Biochemist: The target is the putative HTH-type transcriptional regulator YdfH from Actinomycetes.

Target sequence: MRIPAHAVCTAIRDDIVSGFFGPGGRLTEEVLARRYGVSRVPVREALRTLESEGFVTTRRHAGACVAEPTAQEAADLLELRMLLEPLAASRAARRRTEAHLKVLRGLVRLGRERARKAQGEDLRALGGWFHETLAQASGSPGLIALLTQTRHKIAWMYVVEAPARPVDSWAEHAAIVDAVARGDAERAAALTAQHAERAAAAHRPRVRTSQPAVHTASGRH

Starting nanobody sequence: DVQLVESGGGLVQAGGSLRLSCAASGFTLSDGKTYWGRQAPGKGREWVSGIRGDDDDTYYASSVKGRFTISRDNAKNTLYLQMNNLKPEDTALYYCATVKKSPLAPDYYVKYWGQGTQVTVSS

Structure prediction before any mutation:
């Protein structure tokens, strides 16, 4: 594979999140430079960035490896998201523009249409776009940055099962947008907290845990 | 919709070989990244091996390197795992997975898993 040096960090991150490089896998500068067709300097820089983001762990005598998040670390990030998303919705109710509302309403309309047609792949992408737009509508750069980082890490740490109840989810999105449109900060936060709690219940850890295996019969079909 | 169906598991003696298959529908394996994982009874999921769609580059967990080989047949849209010199600790439910990056939402990934196929290695 051959890529521009400035794209190396993103390429390595994508290979980690996709599972091409699995947890605990060794990430040596020489091997990565050869795999991406670049020199070792941009690889070393990328590994440093990925370490600061928590995707890579560096050991003094063993070099860089893909990080191995614990079940507790993954659960902590879900809890963090459940605290931050209601805050973002509350602030969006006070700070959103008509442009934000137009996008949110369009996403709800499209999501409801796709849910009726059982087009599950599009629903996950639209859900991501909805939550990103809601975060942007908060008008809080610090909150936006924290939510983006948290969402990226959760996507790496968890697998969300195929949609079980997509119609219910988009009805919840619609209610959140209605509260935001009316400027009802308290209701927007409460509805978003309920939505986030149900979404967290659908997450399964991607990484090994010491806990007994949870029954996953819904993951068969 | 994306579907992954594993097959080829079974009971085998230590030192034996098995070949697992993962038939994909609803997406093209050469367009994405796919991997094999496994889950032993009472344990968490463990990553085994990955393959990239665009250049067929492969990567392996240290516990299986040299014994397992991941491959793909683009004409059949099927992922394989050749497992040689099997050991009792390789006993697990083996599953394939793929991740699609959404064109609609930057940095949003959708992950799909198969049901798995059981491999049991007797001593």
């Amino acid at each position: 594979m051959r890529i521009p040096a400035h794209a190396v960090c993103t390429a390595i991150r994508d290979d980690i999140v996709s599972g091409f490089f699995g947890p605990g896998g060794r990430l040596t500068e020489e091997v990565l430079a050869r795999r991406y067709g670049v020199s070792r300097v941009p690889v070393r820089e990328a590994l440093r960035t990925l370490e600061s983001e928590g995707f890579v762990t560096t050991r003094r005598h063993a070099g860089a490896c893909v990080a191995e998040p614990t079940a507790q670390e993954a659960a902590d990030l879900l809890e963090l998201r459940m605290l931050l998303e209601p805050l973002a919705a509350s602030r969006a109710a006070r700070r959103r523009t008509e442009a934000h509302l137009k996008v949110l309403r369009g996403l709800v309309r499209l999501g409801r249409e796709r849910a009726r047609k059982a087009q599950g792949e599009d629903l996950r992408a639209l859900g991501g776009w909805f939550h990103e737009t809601l975060a942007q509508a908060s008008g809080s750069p610090g909150l936006i940055a924290l939510l983006t980082q948290t969402r990226h890490k959760i996507a790496w740490m968890y697998v969300v099962e195929a949609p079980a109840r997509p119609v219910d989810s988009w009805a919840e999105h619609a209610a959140i947008v209605d509260a935001v449109a009316r400027g009802d900060a308290e209701r927007a936060a409460a509805l978003t907290a309920q939505h986030a709690e149900r979404a967290a219940a659908a997450h399964r850890p991607r990484v090994r845990t010491s806990q007994p295996a949870v029954h996953t019969a819904s993951g068969r079909h | 919709d994306v579907q992954l169906v594993e097959s080829g598991g079974g009971l085998v003696q230590a030192g034996g070989s098995l070949r697992l298959s993962c038939a994909a529908s609803g997406f093209t394996l050469s367009d994405g990244k796919t991997y094999w994982g496994r889950q032993a009874p009472g344990k968490g999921r463990e990553w085994v091996s990955g393959i990239r769609g665009d250049d067929d580059d492969t990567y392996y967990a240290s516990s299986v390197k040299g014994r397992f080989t991941i491959s793909r047949d683009n004409a059949k849209n099927t992922l394989y795992l050749q497992m040689n010199n099997l050991k009792p600790e390789d006993t697990a439910l083996y599953y394939c997975a793929t991740v699609k990056k959404s064109p609609l939402a930057p940095d949003y990934y959708v992950k799909y898993w198969g049901q798995g196929t059981q491999v049991t290695v007797s001593s």

Structural biologist: All structures and binding outcomes here are computed predictions, and none has been measured.

Biochemist: The first trial changes binder Gly50 to Asn and Tyr108 to Glu. Is that positive, negative or null for affinity?

Structural biologist: Negative, by prediction. In CDR3, Glu108 forms a salt bridge with target Arg151 but loses tyrosine's hydrogen bond to the target's Arg124 backbone. In CDR2, Asn50 presses against target Phe20. The pose shifts, and binder Arg52 loses its salt bridge to target Asp15. The starting design remains our reference, the best so far.

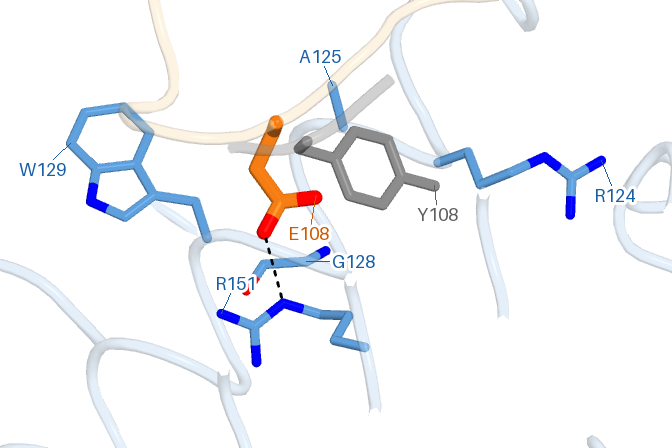
Tyr108 to Glu near target Arg124 and Arg151, with the old side chain gray, the new one orange and target residues blue. Each close-up shows one of several predicted models, with close polar atoms joined by dashes; the text counts only contacts that most of the models share.

Biochemist: Briefly, what do Arg52 to Leu and Asp57 to Phe do to binding?

Structural biologist: They are predicted to impair it severely. These CDR2 residues originally touch target Phe20 and pair with target Asp15 and Arg35, respectively. Hydrophobic replacements cannot form those salt bridges, which may be why no reliable pose emerges.

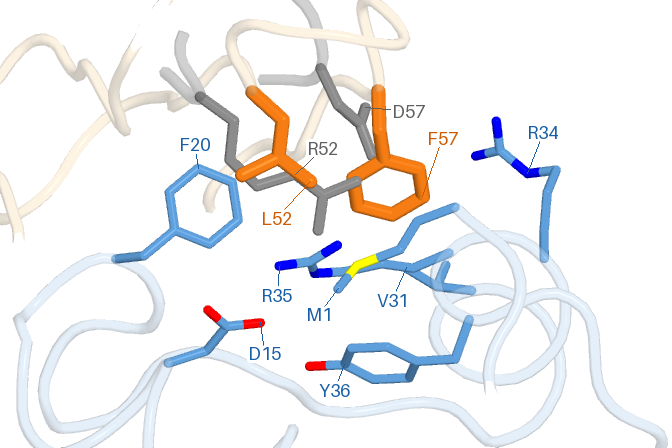
Arg52 to Leu and Asp57 to Phe, with target Asp15, Phe20 and Arg35.

Biochemist: Does Val99 to Ala make the binder less effective?

Structural biologist: No, it is modelled as about equally effective. Either side chain at this CDR3 position touches target Ser18, so valine's extra bulk seems dispensable. The reference keeps valine.

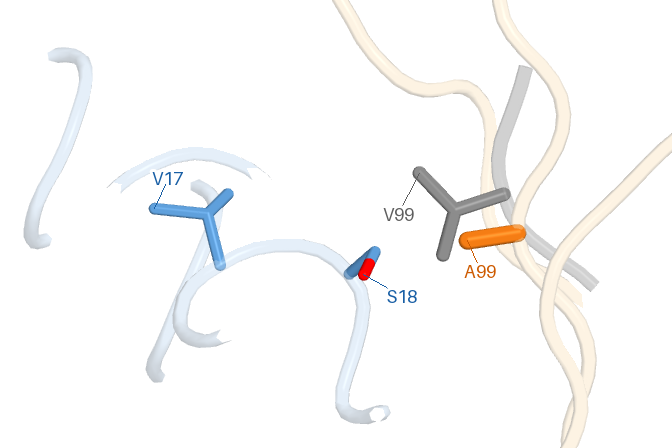
Val99 to Ala beside target Val17 and Ser18.

Biochemist: Does combining Lys33 to Tyr with Val99 to Ala make the association less stable?

Structural biologist: Yes, far less stable in the prediction, with no trustworthy pose. Since Ala99 alone is tolerated, suspicion falls on Tyr33 in CDR1. Lysine there pairs with target Asp15 and touches Ser18, where a ring may fit poorly.

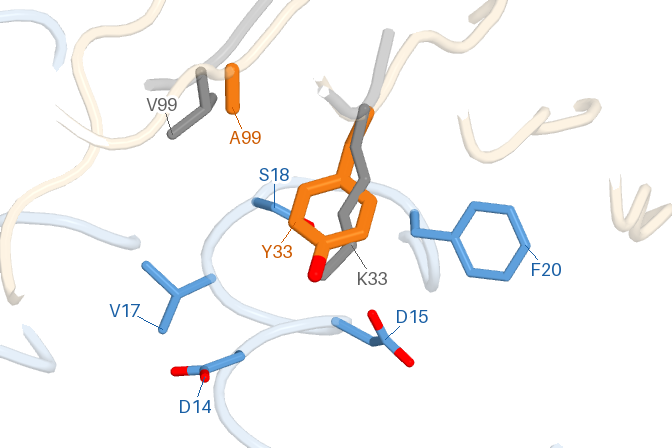
Lys33 to Tyr and Val99 to Ala, with target Asp15 and Ser18.

Biochemist: How would you rate Lys33 to Tyr with Arg52 to Val?

Structural biologist: Strongly negative for predicted affinity. Both positive partners of target Asp15 disappear, a plausible reason why the binder cannot be placed with confidence.

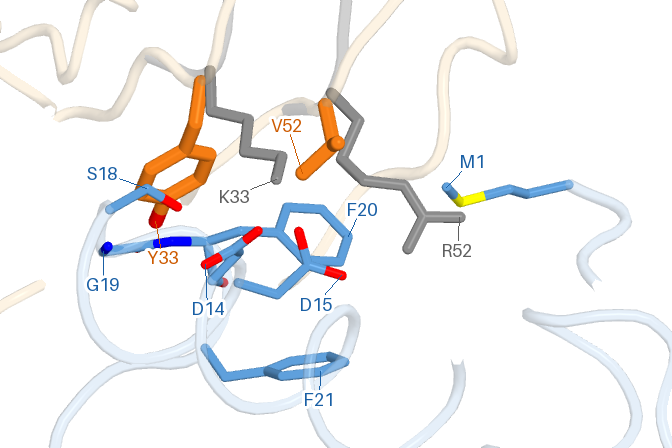
Lys33 to Tyr and Arg52 to Val laid onto the reference pose, near target Asp15 and Phe20.

Biochemist: In short, Asp54 to Ser plus Asp107 to Gly, and binding?

Structural biologist: Predicted binding improves, making this the new reference. Asp54 in CDR2 only grazes target Met1, as Asp107 in CDR3 does target His152, and neither replacement holds a contact. The pose shifts, bringing binder Tyr59, Leu104 and Tyr108 against target Arg35, Arg114 and Trp129, respectively, while binder Lys100 loses its salt bridge to target Glu121. The benefit looks indirect and cannot be assigned to either mutation.

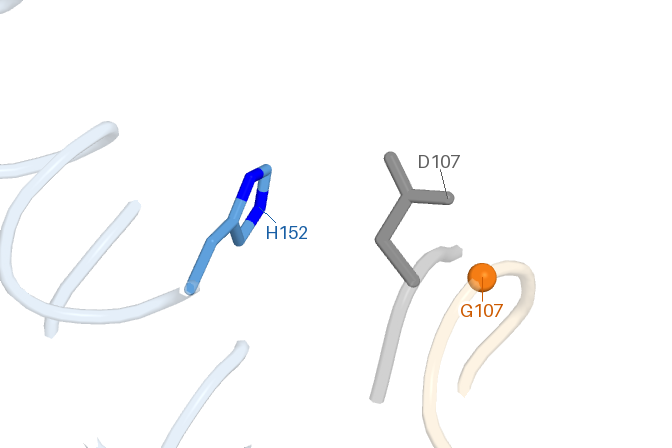
Asp107 to Gly beside target His152.

Biochemist: Do Arg52 to Glu and Ser102 to Gly render the binder less effective?

Structural biologist: Yes, far less effective by prediction, with no dependable pose. Ser102 in CDR3 hardly reaches the target, whereas Arg52 pairs with target Asp15 and lies against Met1 and Phe20. Repulsion between Glu52 and that aspartate is plausible, though glycine could also loosen CDR3.

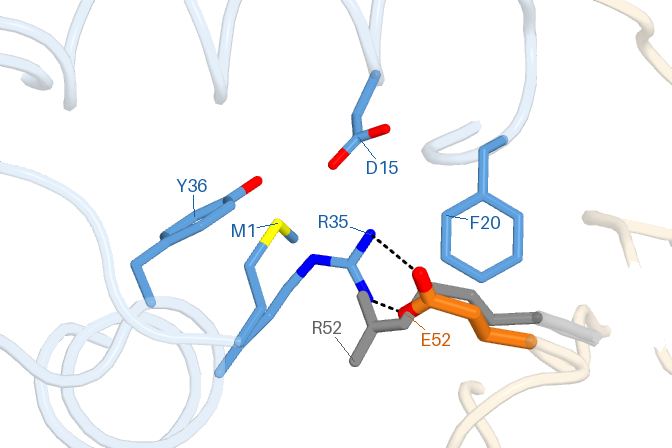
Arg52 to Glu, with target Met1, Asp15 and Phe20.

Biochemist: Is the association less stable with Ile51 to Thr and Tyr59 to Arg, both in CDR2?

Structural biologist: Yes, it is expected to be much less stable. Position 51 just brushes target Phe20 either way. Arg59 still meets target Phe20 and Phe21, but loses the hydrogen bond to the target's Arg26 backbone and brings positive charge near target Arg35, which probably repels it.

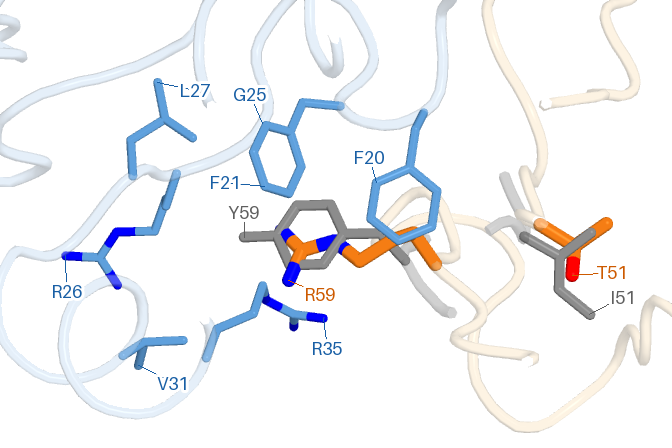
Tyr59 to Arg and Ile51 to Thr, with target Phe20, Arg26 and Arg35.

Biochemist: Rate Arg52 to Tyr with Val99 to His for affinity.

Structural biologist: Strongly negative, as computed, and no convincing pose appears. Tyrosine cannot replace arginine's salt bridge to target Asp15, although this trial cannot separate that from the change beside target Ser18.

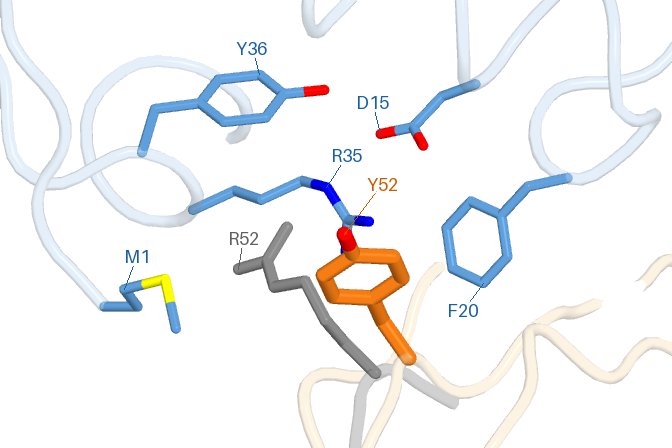
Arg52 to Tyr near target Asp15 and Phe20.

Biochemist: Briefly, how does Ser102 to Arg affect binding?

Structural biologist: It impairs predicted binding. Serine skims target Asp122 and Ala125, while arginine gains a salt bridge with target Glu121 and a hydrogen bond to its backbone. However, it also approaches target Arg124, the pose shifts, and binder Tyr108 loses its hydrogen bond to the target's Gly128 backbone. Those costs apparently outweigh the gains.

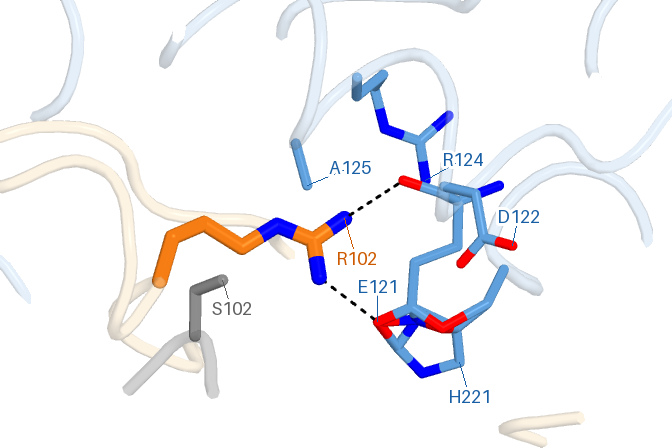
Ser102 to Arg, with target Glu121, Arg124 and Ala125.

Biochemist: Do Val99 to His and Val110 to His, in CDR3, make the binder less effective?

Structural biologist: No, about equally effective in the model. His99 keeps the contact with target Ser18, and His110 those with target Glu121 and Asp122. They add hydrogen bonds to the target backbone at Val17 and Glu121, perhaps offset by packing lost at target Arg114 and Trp129. Neither is carried forward.

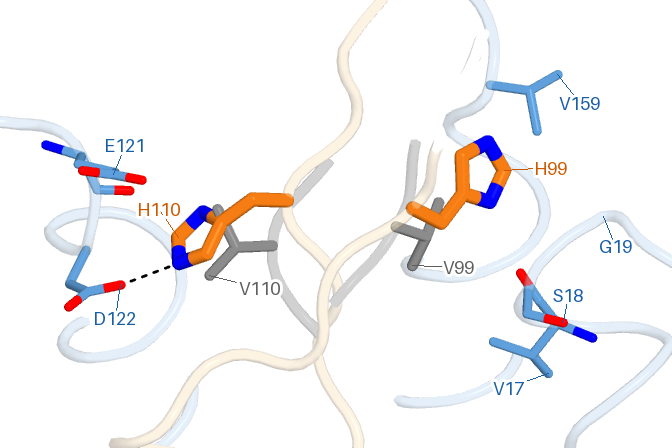
Val99 to His and Val110 to His, with target Val17, Ser18 and Glu121.

Biochemist: Do Tyr59 to Leu and Pro103 to Tyr destabilize the association?

Structural biologist: Yes, greatly, according to the prediction. Position 103 in CDR3 stays at the fringe of target Asp122. Leu59 retains target Phe20 and Phe21 but loses Gly25, Arg35 and the hydrogen bond to Arg26, and the pose shifts. Hydrophobicity alone may be insufficient here.

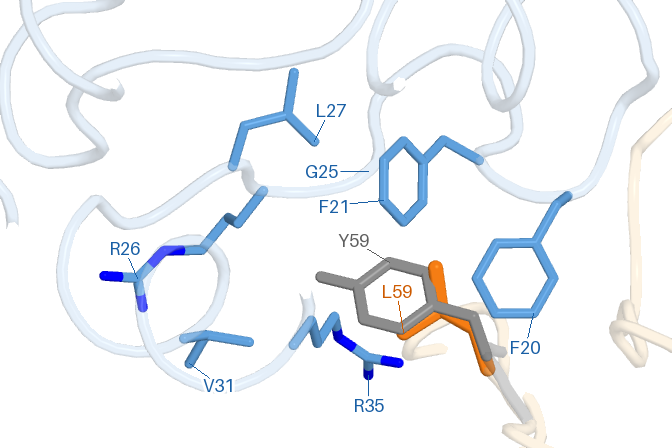
Tyr59 to Leu, with target Phe20, Phe21, Arg26 and Arg35.

Biochemist: Positive, negative or null for Lys33 to Asn with Gly53 to Gln?

Structural biologist: Positive for predicted affinity, and both join the reference. Asn33 gives up the salt bridge to target Asp15 and hydrogen-bonds to target Ser18, while binder Arg52 still pairs with that aspartate. Position 53 in CDR2 has no lasting contact before or after. A small polar residue seems to suit position 33, though either mutation could supply the gain.

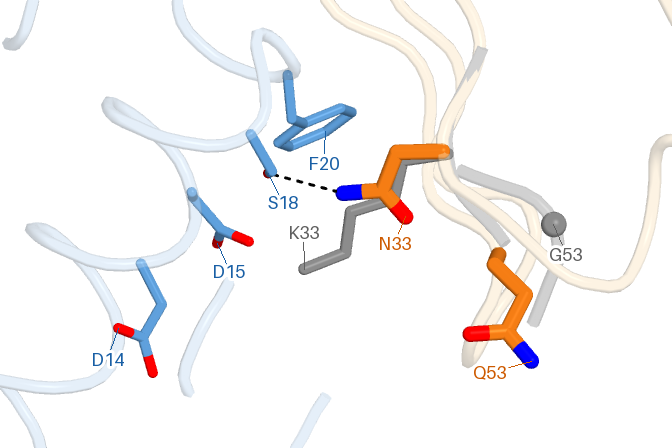
Lys33 to Asn and Gly53 to Gln, with target Asp15 and Ser18.

Biochemist: In brief, Tyr35 to Leu plus Arg52 to Leu, and binding?

Structural biologist: Modelled binding is badly impaired, leaving no credible pose. The mutations remove a CDR1 ring resting on target Gly19 and the remaining salt bridge to target Asp15. Either loss could matter.

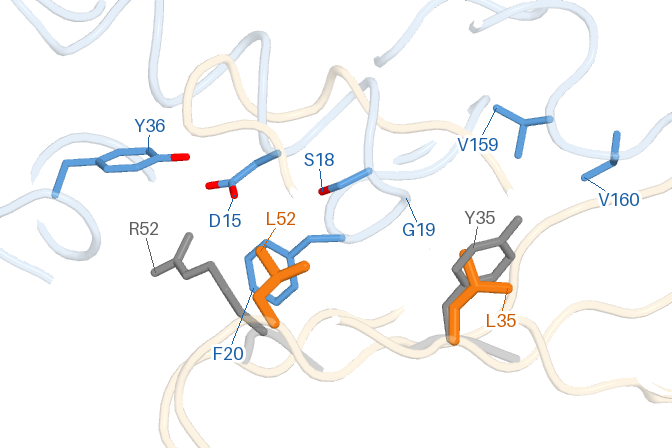
Tyr35 to Leu and Arg52 to Leu laid onto the reference pose, near target Asp15, Gly19 and Phe20.

Biochemist: Does Thr34 to Ser render the binder less effective?

Structural biologist: No, it is predicted to be more effective, and becomes the reference. This CDR1 position makes no steady target contact with either side chain, and binder Leu93 loses its contact with target Pro212. The contacts do not explain the gain.

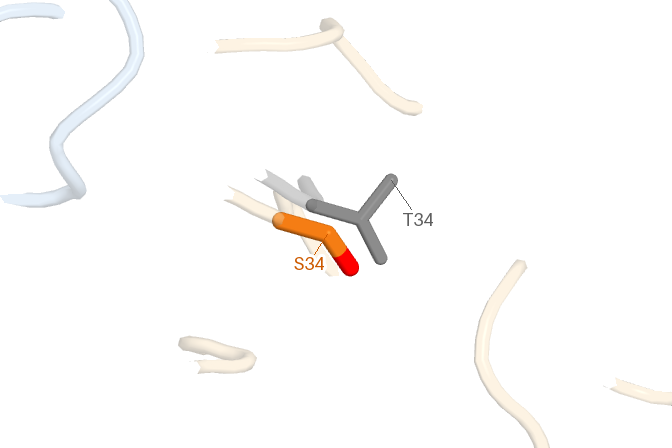
Thr34 to Ser, with no target residue close enough to draw.

Biochemist: Does Gly50 to Asp make the association less stable?

Structural biologist: Yes, far less stable as computed, with no reliable placement. Glycine lightly touches target Gly19 and Phe20, so there may be little room for a side chain, especially a charged one. That would also fit the earlier Asn50 result.

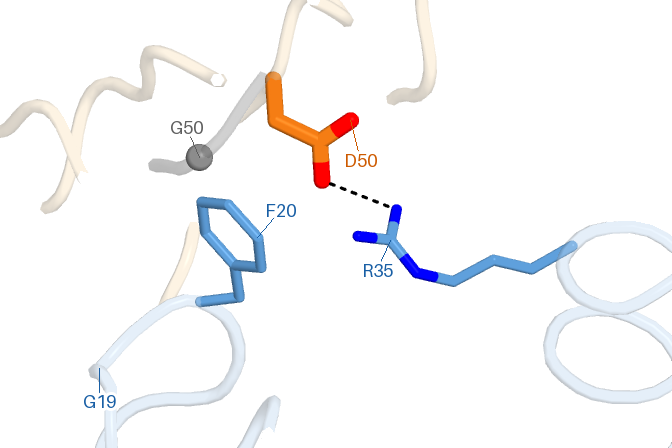
Gly50 to Asp beside target Gly19 and Phe20.

Biochemist: Which design is best overall?

Structural biologist: The one carrying Lys33 to Asn, Thr34 to Ser, Gly53 to Gln, Asp54 to Ser and Asp107 to Gly. It is predicted to bind far better than the start, with a confidently modelled interface.

Final sequence: DVQLVESGGGLVQAGGSLRLSCAASGFTLSDGNSYWGRQAPGKGREWVSGIRQSDDDTYYASSVKGRFTISRDNAKNTLYLQMNNLKPEDTALYYCATVKKSPLAPGYYVKYWGQGTQVTVSS

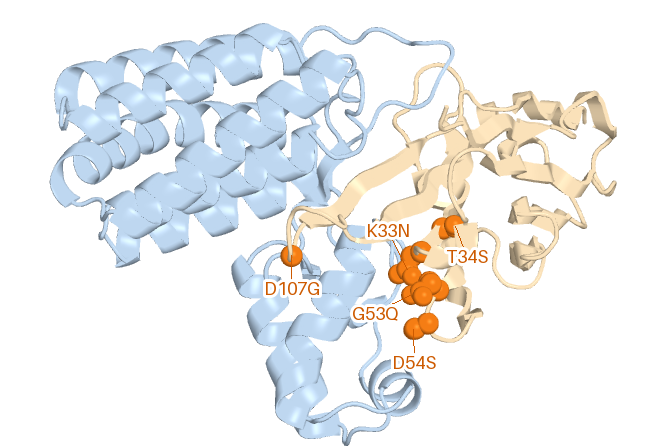
The final complex, with the target pale blue, the binder pale orange and side chains that differ from the start as orange spheres.

Biochemist: What does this target want from a binder?

Structural biologist: The predictions favor aromatic rings and complementary charges around target Gly19 to Pro23. Binder Tyr35, Tyr59 and framework Trp47 supply the rings, while Arg52 and Asp57 pair with target Asp15 and Arg35. Every variant replacing Arg52 or Tyr59 fares far worse, though each also carries another mutation. Small, polar Asn33 suits target Ser18.

In CDR3, Leu104, Ala105, Pro106 and Tyr108 offer largely nonpolar surface to the target's helical patch around Ala125 and Trp129, and binder Tyr109 hydrogen-bonds to target Asp14. Position 99 is tolerant.

The predictions also favor keeping binder Gly50 and avoiding arginine at 102 and, probably, a bulky ring at 33. An added salt bridge or hydrogen bond need not help when existing contacts are lost along the way.